Side-chain swaps in a minibinder against a DUF4326 domain-containing protein

The target was a DUF4326 domain-containing protein from Halobacteriales.

Target sequence: MTEKQTTLTGEIQTRLVNQRNTDAYDVDIGRADGGTSHMMNTEIGEPGWLGNPYPVSDYSREESIANYREDFLARVDQDEAFREAVEDLRGRTLACWCKPKPCHGDVILEYLRE

Starting binder sequence: SEEELRQAMIDFIYEVIADDDDAKDLPEFKMVKKGGLSFSELEKIYLLFRELKKEMEARRRRRRQ

In silico complex, binder last:
Amino acid sequence: MTEKQTTLTGEIQTRLVNQRNTDAYDVDIGRADGGTSHMMNTEIGEPGWLGNPYPVSDYSREESIANYREDFLARVDQDEAFREAVEDLRGRTLACWCKPKPCHGDVILEYLRE
Amino acid sequence: SEEELRQAMIDFIYEVIADDDDAKDLPEFKMVKKGGLSFSELEKIYLLFRELKKEMEARRRRRRQ
Repeated sequence: MTEKQTTLTGEIQTRLVNQRNTDAYDVDIGRADGGTSHMMNTEIGEPGWLGNPYPVSDYSREESIANYREDFLARVDQDEAFREAVEDLRGRTLACWCKPKPCHGDVILEYLRE
Repeated sequence: SEEELRQAMIDFIYEVIADDDDAKDLPEFKMVKKGGLSFSELEKIYLLFRELKKEMEARRRRRRQ
């Protein structure tokens, strides 16, 4: 097989969509198992592995996002397997239920754009 | 109109989900997403989500105290 990979349009684009608007996505970034499975207690790649431990129902939206940012960035820095799995999200479509409101998905996108 | 009221109920349900997606796993929400509900069926689910929203607000008030 010798087919040349097509040139990217200059950027790898990771997208964040609300599942209300589409079923066409690659990775659900929400919690799983009725909210019990999230980023801090779920194996990489299993349902809930990117979920926000700090839901807006229990925290203000600002506190929820700030707490997620702290834990997410710490884990990316300290856990190479997690960092590699997060880097593999580049170019994929991530799905939430929260956009266009600010949410933890913005933290992931900010990380991947940098 | 009934159509406007139906849409308003659906919008409310999705607004609750936007604040706390744990309810996305409820069969009632999956019925809303699938569509095809009678007005009576949708109204019952809407009332459930109104109660969920009240509970969410009560939990947030307790946390701030």

All structures and effects on binding described here were computed, not measured in a laboratory.

1. When F29V was introduced into the starting binder, predicted binding held steady. Phe29, in helix 3, had rested against target Trp97, and the smaller valine still reached it, suggesting that this contact did not need an aromatic ring. Binder Lys33 left Trp97 and hydrogen-bonded to the backbone of target Gln19 and Thr22. The starting design remained the current lead.

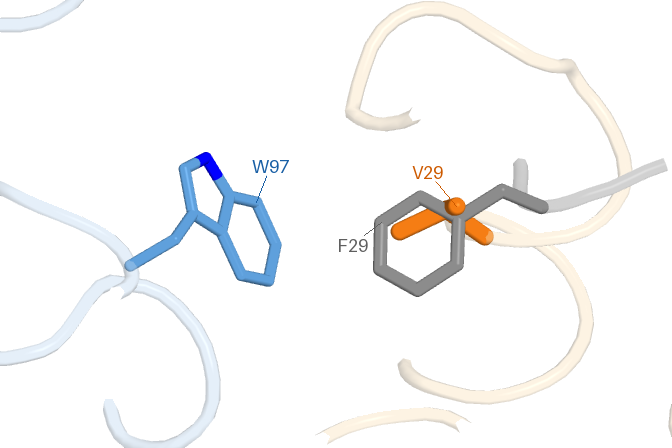
The F29V swap beside target Trp97, with the old side chain gray, the new one orange and target residues blue. Each close-up shows one of several predicted models, with close polar atoms joined by dashes; some don't hold up in repeat predictions, and the text doesn't count them.

2. The A18K mutant's predicted grip on the target was far looser than before. Ala18, in helix 1, had only grazed target Arg61, Trp97 and Cys98, and with lysine the model found no reliable binding arrangement. A long, positive side chain was probably unwelcome so near target Arg61 and Lys101. Alanine was retained.

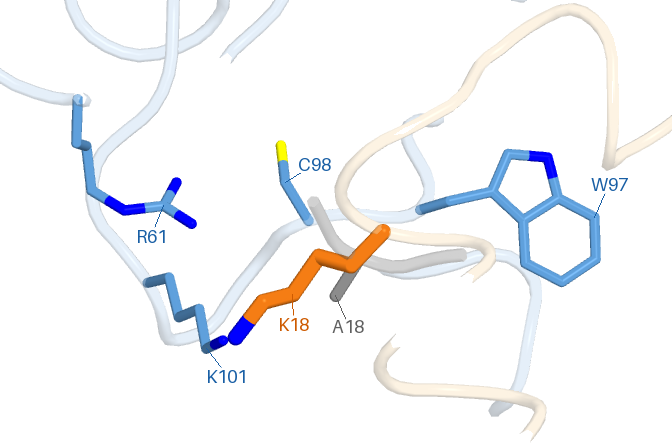
The A18K mutant laid onto the earlier design's pose, with target Arg61, Trp97, Cys98 and Lys101.

3. The next swap, Y14H, was computed to be neutral for binding. Histidine lay against target Arg20 and Trp97 as tyrosine had, consistent with either flat ring being able to cover these broad side chains. Small adjustments elsewhere included binder Ala18 meeting target Lys101 and binder Asp19 leaving target Val56. The current lead was unchanged.

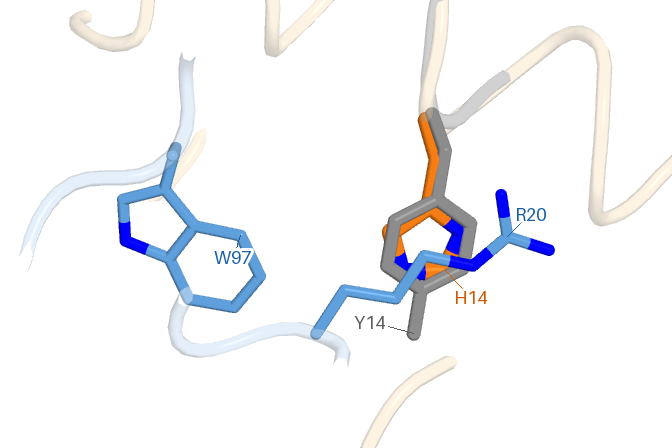
The Y14H swap with target Arg20 and Trp97.

4. Between D21E and the current lead, the predicted advantage went to the mutant. Asp21, in helix 2, had leaned on target Trp97; glutamate instead lay along target Arg31 and hydrogen-bonded to its backbone. The extra methylene presumably supplied the reach. Binder Ala18 gained a backbone hydrogen bond to target Arg61, although binder Asp20 gave up its salt bridge to Arg31 and its hydrogen bond to target Ser57. This mutant became the current lead.

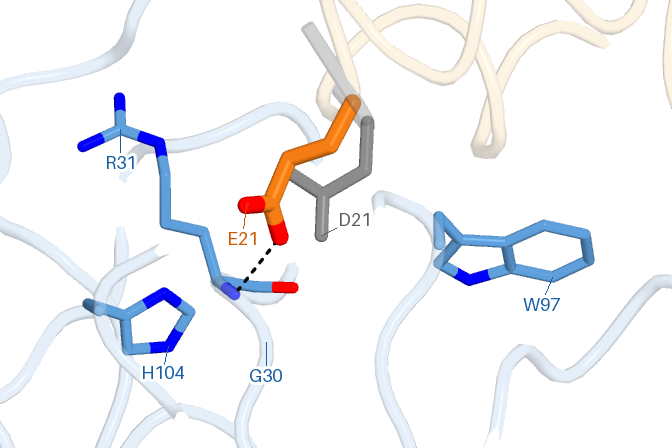
The D21E swap with target Gly30, Arg31, Trp97 and His104.

5. A mutant combining E15P, A18G, D19E and R60L was expected to bind far more weakly than the current lead. No dependable complex emerged. Previously, binder Glu15 had paired with target Lys101, Asp19 with target Arg61 and Lys101, and Arg60 had hydrogen-bonded to the backbone of target Val56 and Tyr59. Proline and glycine both tend to destabilize helices and may have disturbed helix 1, but no single swap could be blamed. None was kept.

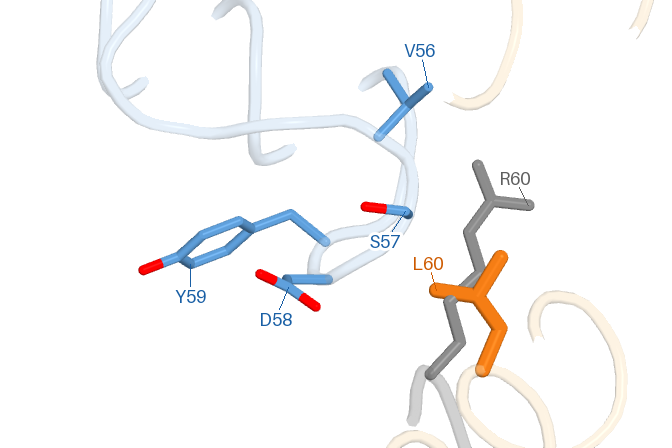
The R60L swap with target Val56, Ser57, Asp58 and Tyr59.

6. When Y14L, A18G, R59K and R63K were introduced together, predicted binding declined. Leu14 touched target Arg20 but no longer Trp97, while Gly18 lost alanine's contacts, including the backbone hydrogen bond to target Arg61. In helix 4, both new lysines formed salt bridges with target Asp58. Binder Asp11 also lost its pairing with Arg20, though Glu15 gained one. The thinner contact along helix 1 seemed the likelier cause, and the mutant was set aside.

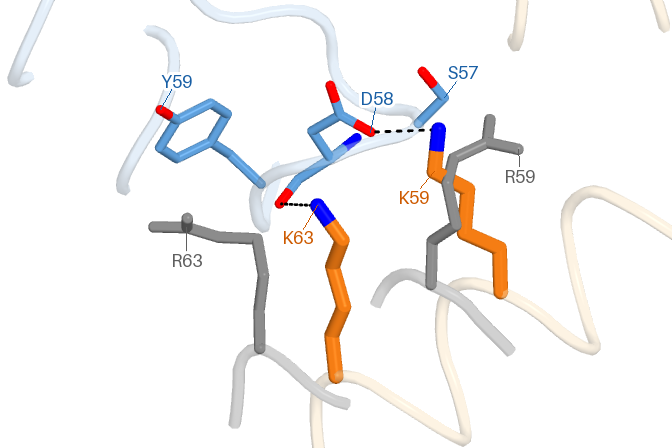
The R63K and R59K swaps with target Ser57, Asp58 and Tyr59.

7. With I17F, A18I, F29L and R63W, the modelled grip was much looser than before. The binder could not be placed with confidence. Its Ile17 and Phe29 had flanked target Trp97, Ala18 had sat against target Lys101, and Arg63 had contacted target Asp58 and Tyr59. Added bulk at positions 17 and 18 may have crowded the interface, although the swaps were not separated. The current lead stood.

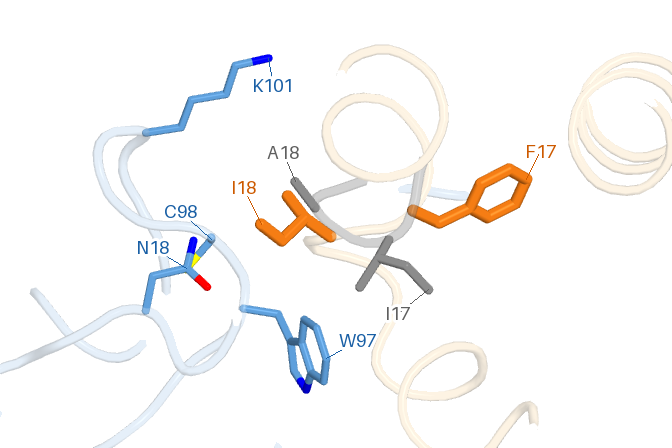
The A18I and I17F swaps with target Asn18, Trp97, Cys98 and Lys101.

8. The single swap E21L was predicted to be strongly destabilizing for binding. It left no credible bound structure. Leucine has neither glutamate's charge nor its ability to accept a side-chain hydrogen bond, so it was probably a poor partner for target Arg31 and its backbone. Binder Glu21 was retained.

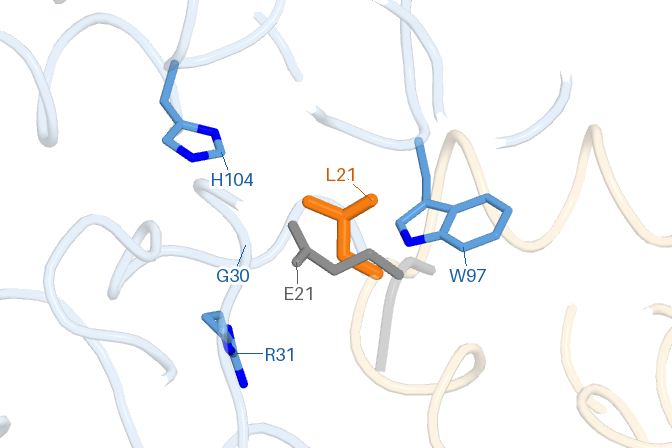
The E21L swap with target Gly30, Arg31, Trp97 and His104.

9. Against the current lead, a mutant carrying A18E, D19E, V32F and K33M held the predicted advantage. Glu18 formed salt bridges with target Arg61 and Lys101 and nestled against Cys98. It took over that pairing from binder position 19, where glutamate kept only the backbone hydrogen bond to target Ser57; binder Glu15 also released Lys101. Met33 touched target Trp97 as lysine had, and position 32 made no lasting target contact. An acid well placed between positive residues was a plausible, though not isolated, source of the gain. All four swaps entered the current lead.

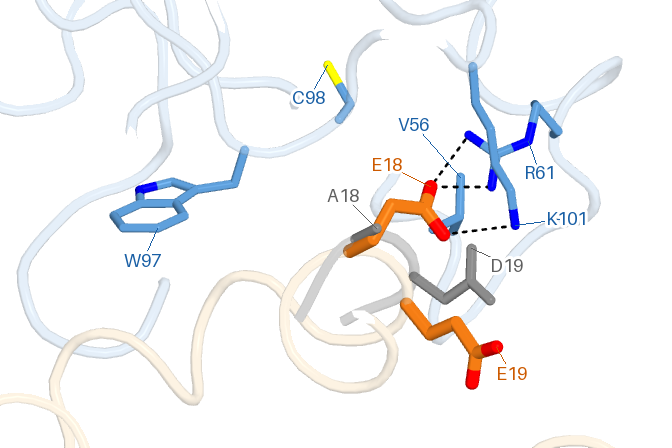
The A18E and D19E swaps with target Val56, Arg61, Trp97, Cys98 and Lys101.

10. The mutant with Y14F, E15D, V16Y and R63K was expected to bind more strongly than the current lead. Asp15 formed a salt bridge with target Arg20, whereas Glu15 had been left without a steady partner. Phe14 preserved the contacts with Arg20 and Trp97, Lys63 still paired with target Asp58, and position 16 remained out of regular contact. Binder Arg59 lost its bridge to Asp58. The new charge pair may have helped, but credit belonged to the set, which was carried forward whole.

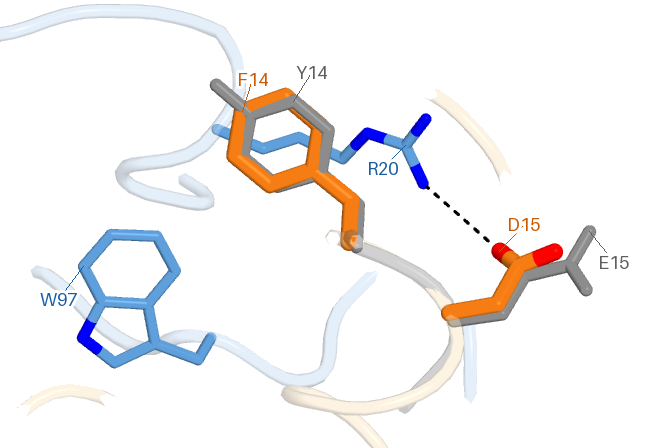
The Y14F and E15D swaps with target Arg20 and Trp97.

11. On introduction of D11L, E19L, R60A and K63G, computed binding fell sharply. Each swap erased a polar link: binder Asp11 to target Arg20, the Glu19 backbone to target Ser57, Arg60 to the backbone of target Val56, and Lys63 to target Asp58. The leucines merely brushed the target, and alanine and glycine made no stable contact. Nonpolar replacements apparently offered little to these charged and polar partners. The mutant was discarded.

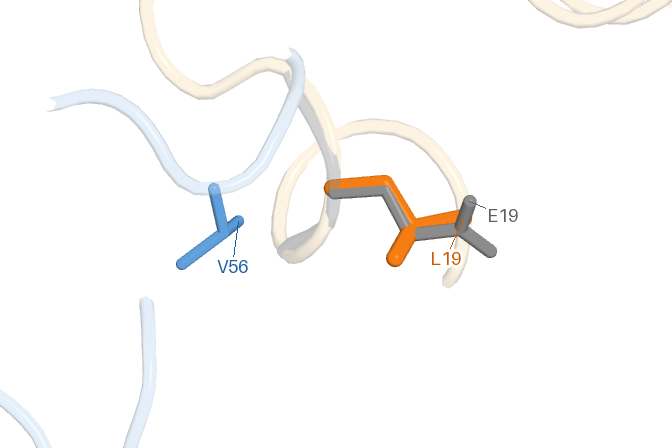
The E19L swap beside target Val56.

12. The predicted grip of the F14Y, E21S, D25E and R60V mutant was far looser than before. The binder shifted on the target. Ser21 found hydrogen bonds to target Asp28, Trp97 and the Arg31 backbone, but Glu25 lost aspartate's hold on the backbone of target Asp33 and Gly34. Val60 disengaged, Tyr14 missed Trp97, and binder Asp11 and Asp15 both released target Arg20. The new contacts evidently did not compensate, and the current lead was kept.

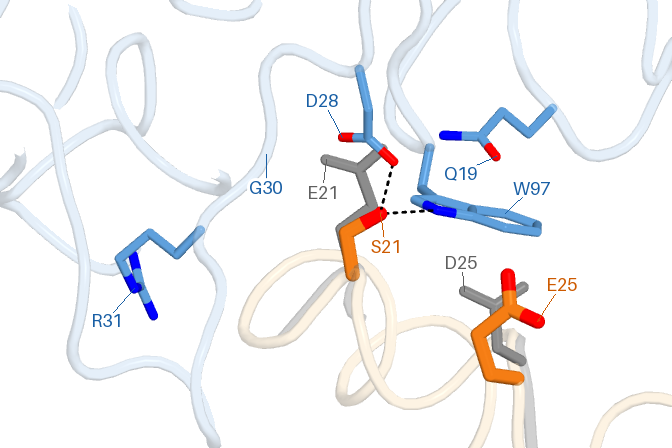
The E21S and D25E swaps, with the old binder laid onto the new pose, near target Gln19, Asp28, Gly30, Arg31 and Trp97.

13. Taken alone, E18Y was modelled as destabilizing for binding. Tyrosine spread over target Cys98, Pro100 and Lys101 and hydrogen-bonded to the Lys99 backbone, but could not replace glutamate's salt bridges to Arg61 and Lys101. Binder Asp15 also lost its bridge to target Arg20. Complementary charge thus appeared more valuable here than broader packing, and Glu18 stayed.

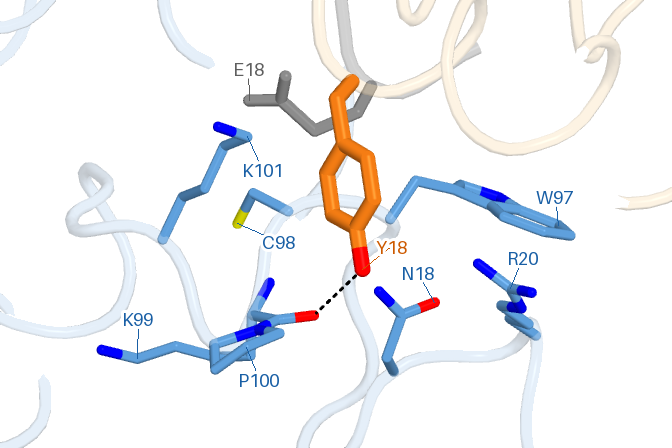
The E18Y swap with target Asn18, Arg20, Trp97, Cys98, Lys99, Pro100 and Lys101.

14. In the comparison with a mutant bearing E18D, E19T, E21K and K24M, predictions favored the current lead by a wide margin. No trustworthy complex was obtained. The swaps shortened the acid facing target Arg61 and Lys101, altered the residue bonded to target Ser57, and put a positive charge beside target Arg31. They also removed binder Lys24, which had touched Trp97 and bonded to the Arg31 backbone. Any of these could have contributed, and none was adopted.

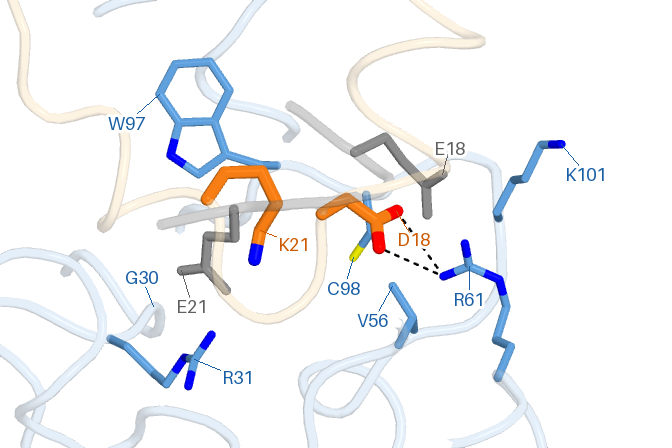
The E18D and E21K swaps with target Gly30, Arg31, Val56, Arg61, Trp97, Cys98 and Lys101.

15. The D20L, E21M, D25L and R60A mutant was expected to show much weaker binding. The binder moved to a different position, in which Leu20, Leu25 and Ala60 had no persistent partners and Met21 only skimmed target Ser57. Hydrogen bonds to the backbone of target Arg31, Asp33, Gly34 and Val56 disappeared from these positions, as did binder Ile17's contact with Trp97. The exposed target loops seemed to need polar partners, and the current lead remained.

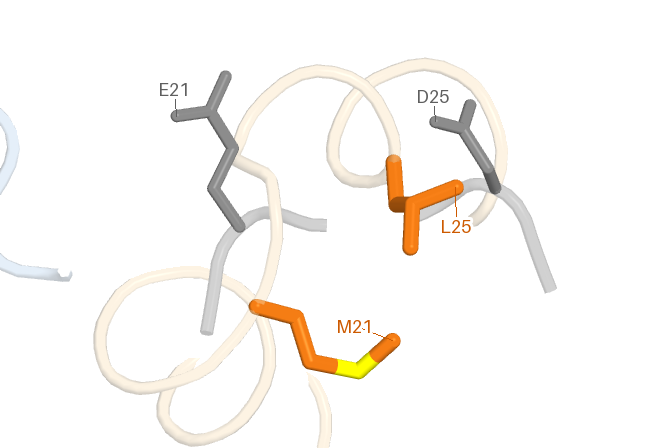
The D25L and E21M swaps, with the old binder laid onto the new pose and no target residue close enough to be drawn.

16. When E21Q was introduced, predicted binding declined steeply. Glutamine settled against target Trp97, abandoning glutamate's contacts with Gly30 and Arg31. Binder Asp15 lost its bridge to target Arg20, and Asp25 its bond to the target Asp33 backbone. Because glutamine nearly matches glutamate in size, the negative charge was probably important, even though Glu21 formed no salt bridge in the model. Glutamate was kept.

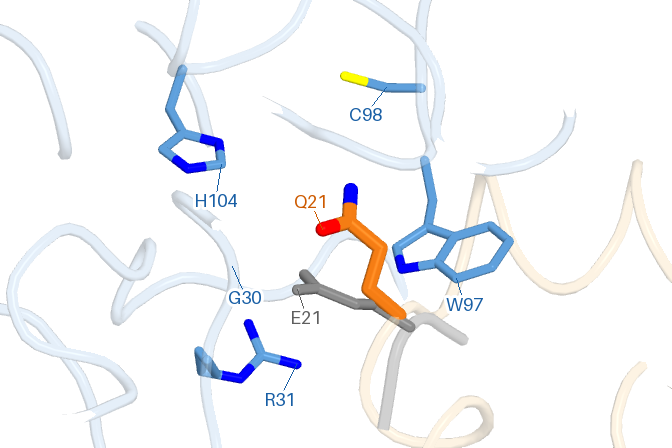
The E21Q swap with target Gly30, Arg31, Trp97, Cys98 and His104.

17. The F14Y mutant's computed grip was essentially no tighter or looser than before. Either ring lay against target Arg20 and Trp97, so the hydroxyl appeared to matter little. This suggested that the other swaps accounted for the gain in mutant 10 and the loss in mutant 12. The current lead kept Phe14.

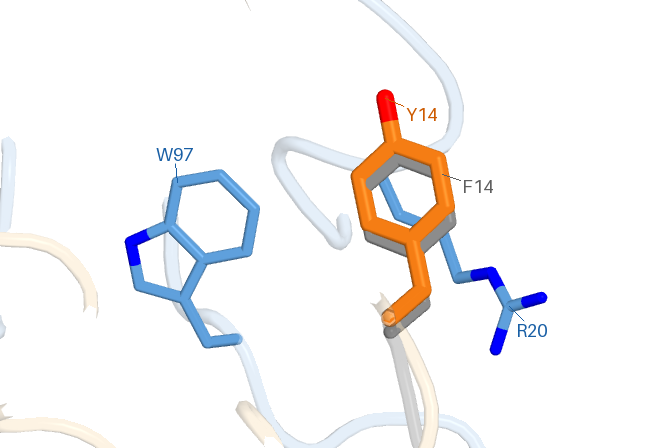
The F14Y swap with target Arg20 and Trp97.

The best design overall was mutant 10, which carried Y14F, E15D, V16Y, A18E, D19E, D21E, V32F, K33M and R63K. Its interface was modelled with confidence, and its predicted binding was far better than that of the starting design.

Final binder sequence: SEEELRQAMIDFIFDYIEEDEDAKDLPEFKMFMKGGLSFSELEKIYLLFRELKKEMEARRRRKRQ

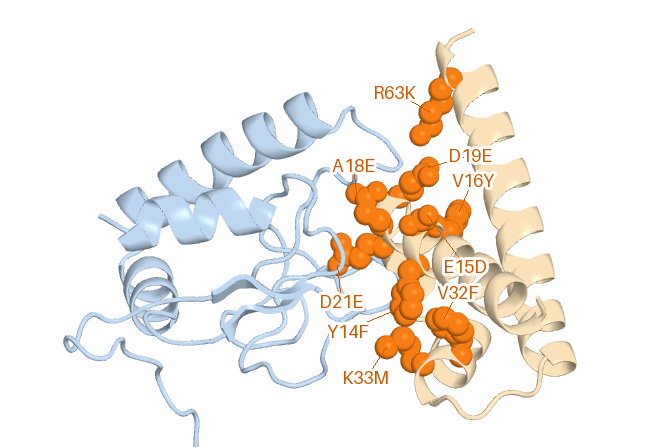
The final complex, with the target pale blue, the binder pale orange and the side chains that differ from the start as orange spheres.

The predictions favored a binder that met this target's positive residues with well-placed acids. The clearest cases were glutamate at binder position 21, against target Gly30 and Arg31, and glutamate at 18, bridging target Arg61 and Lys101. Binder Asp11 and Asp15 paired with target Arg20, and Asp22 with Arg31. Around target Trp97, the preferred design placed Phe14, Ile17, Lys24, Phe29 and Met33, with some latitude: tyrosine, phenylalanine and histidine all served at 14, and valine sufficed at 29. Binder Glu19, Asp25 and Arg60 hydrogen-bonded to target backbone, and a positive residue at 63 met target Asp58, although these positions were changed only in combinations.

The predictions argued against lysine or tyrosine at binder position 18, and against shortening or neutralizing Glu21. They also disfavored combinations that placed proline or glycine in helix 1, or that traded several polar contacts with the target's loops for nonpolar side chains.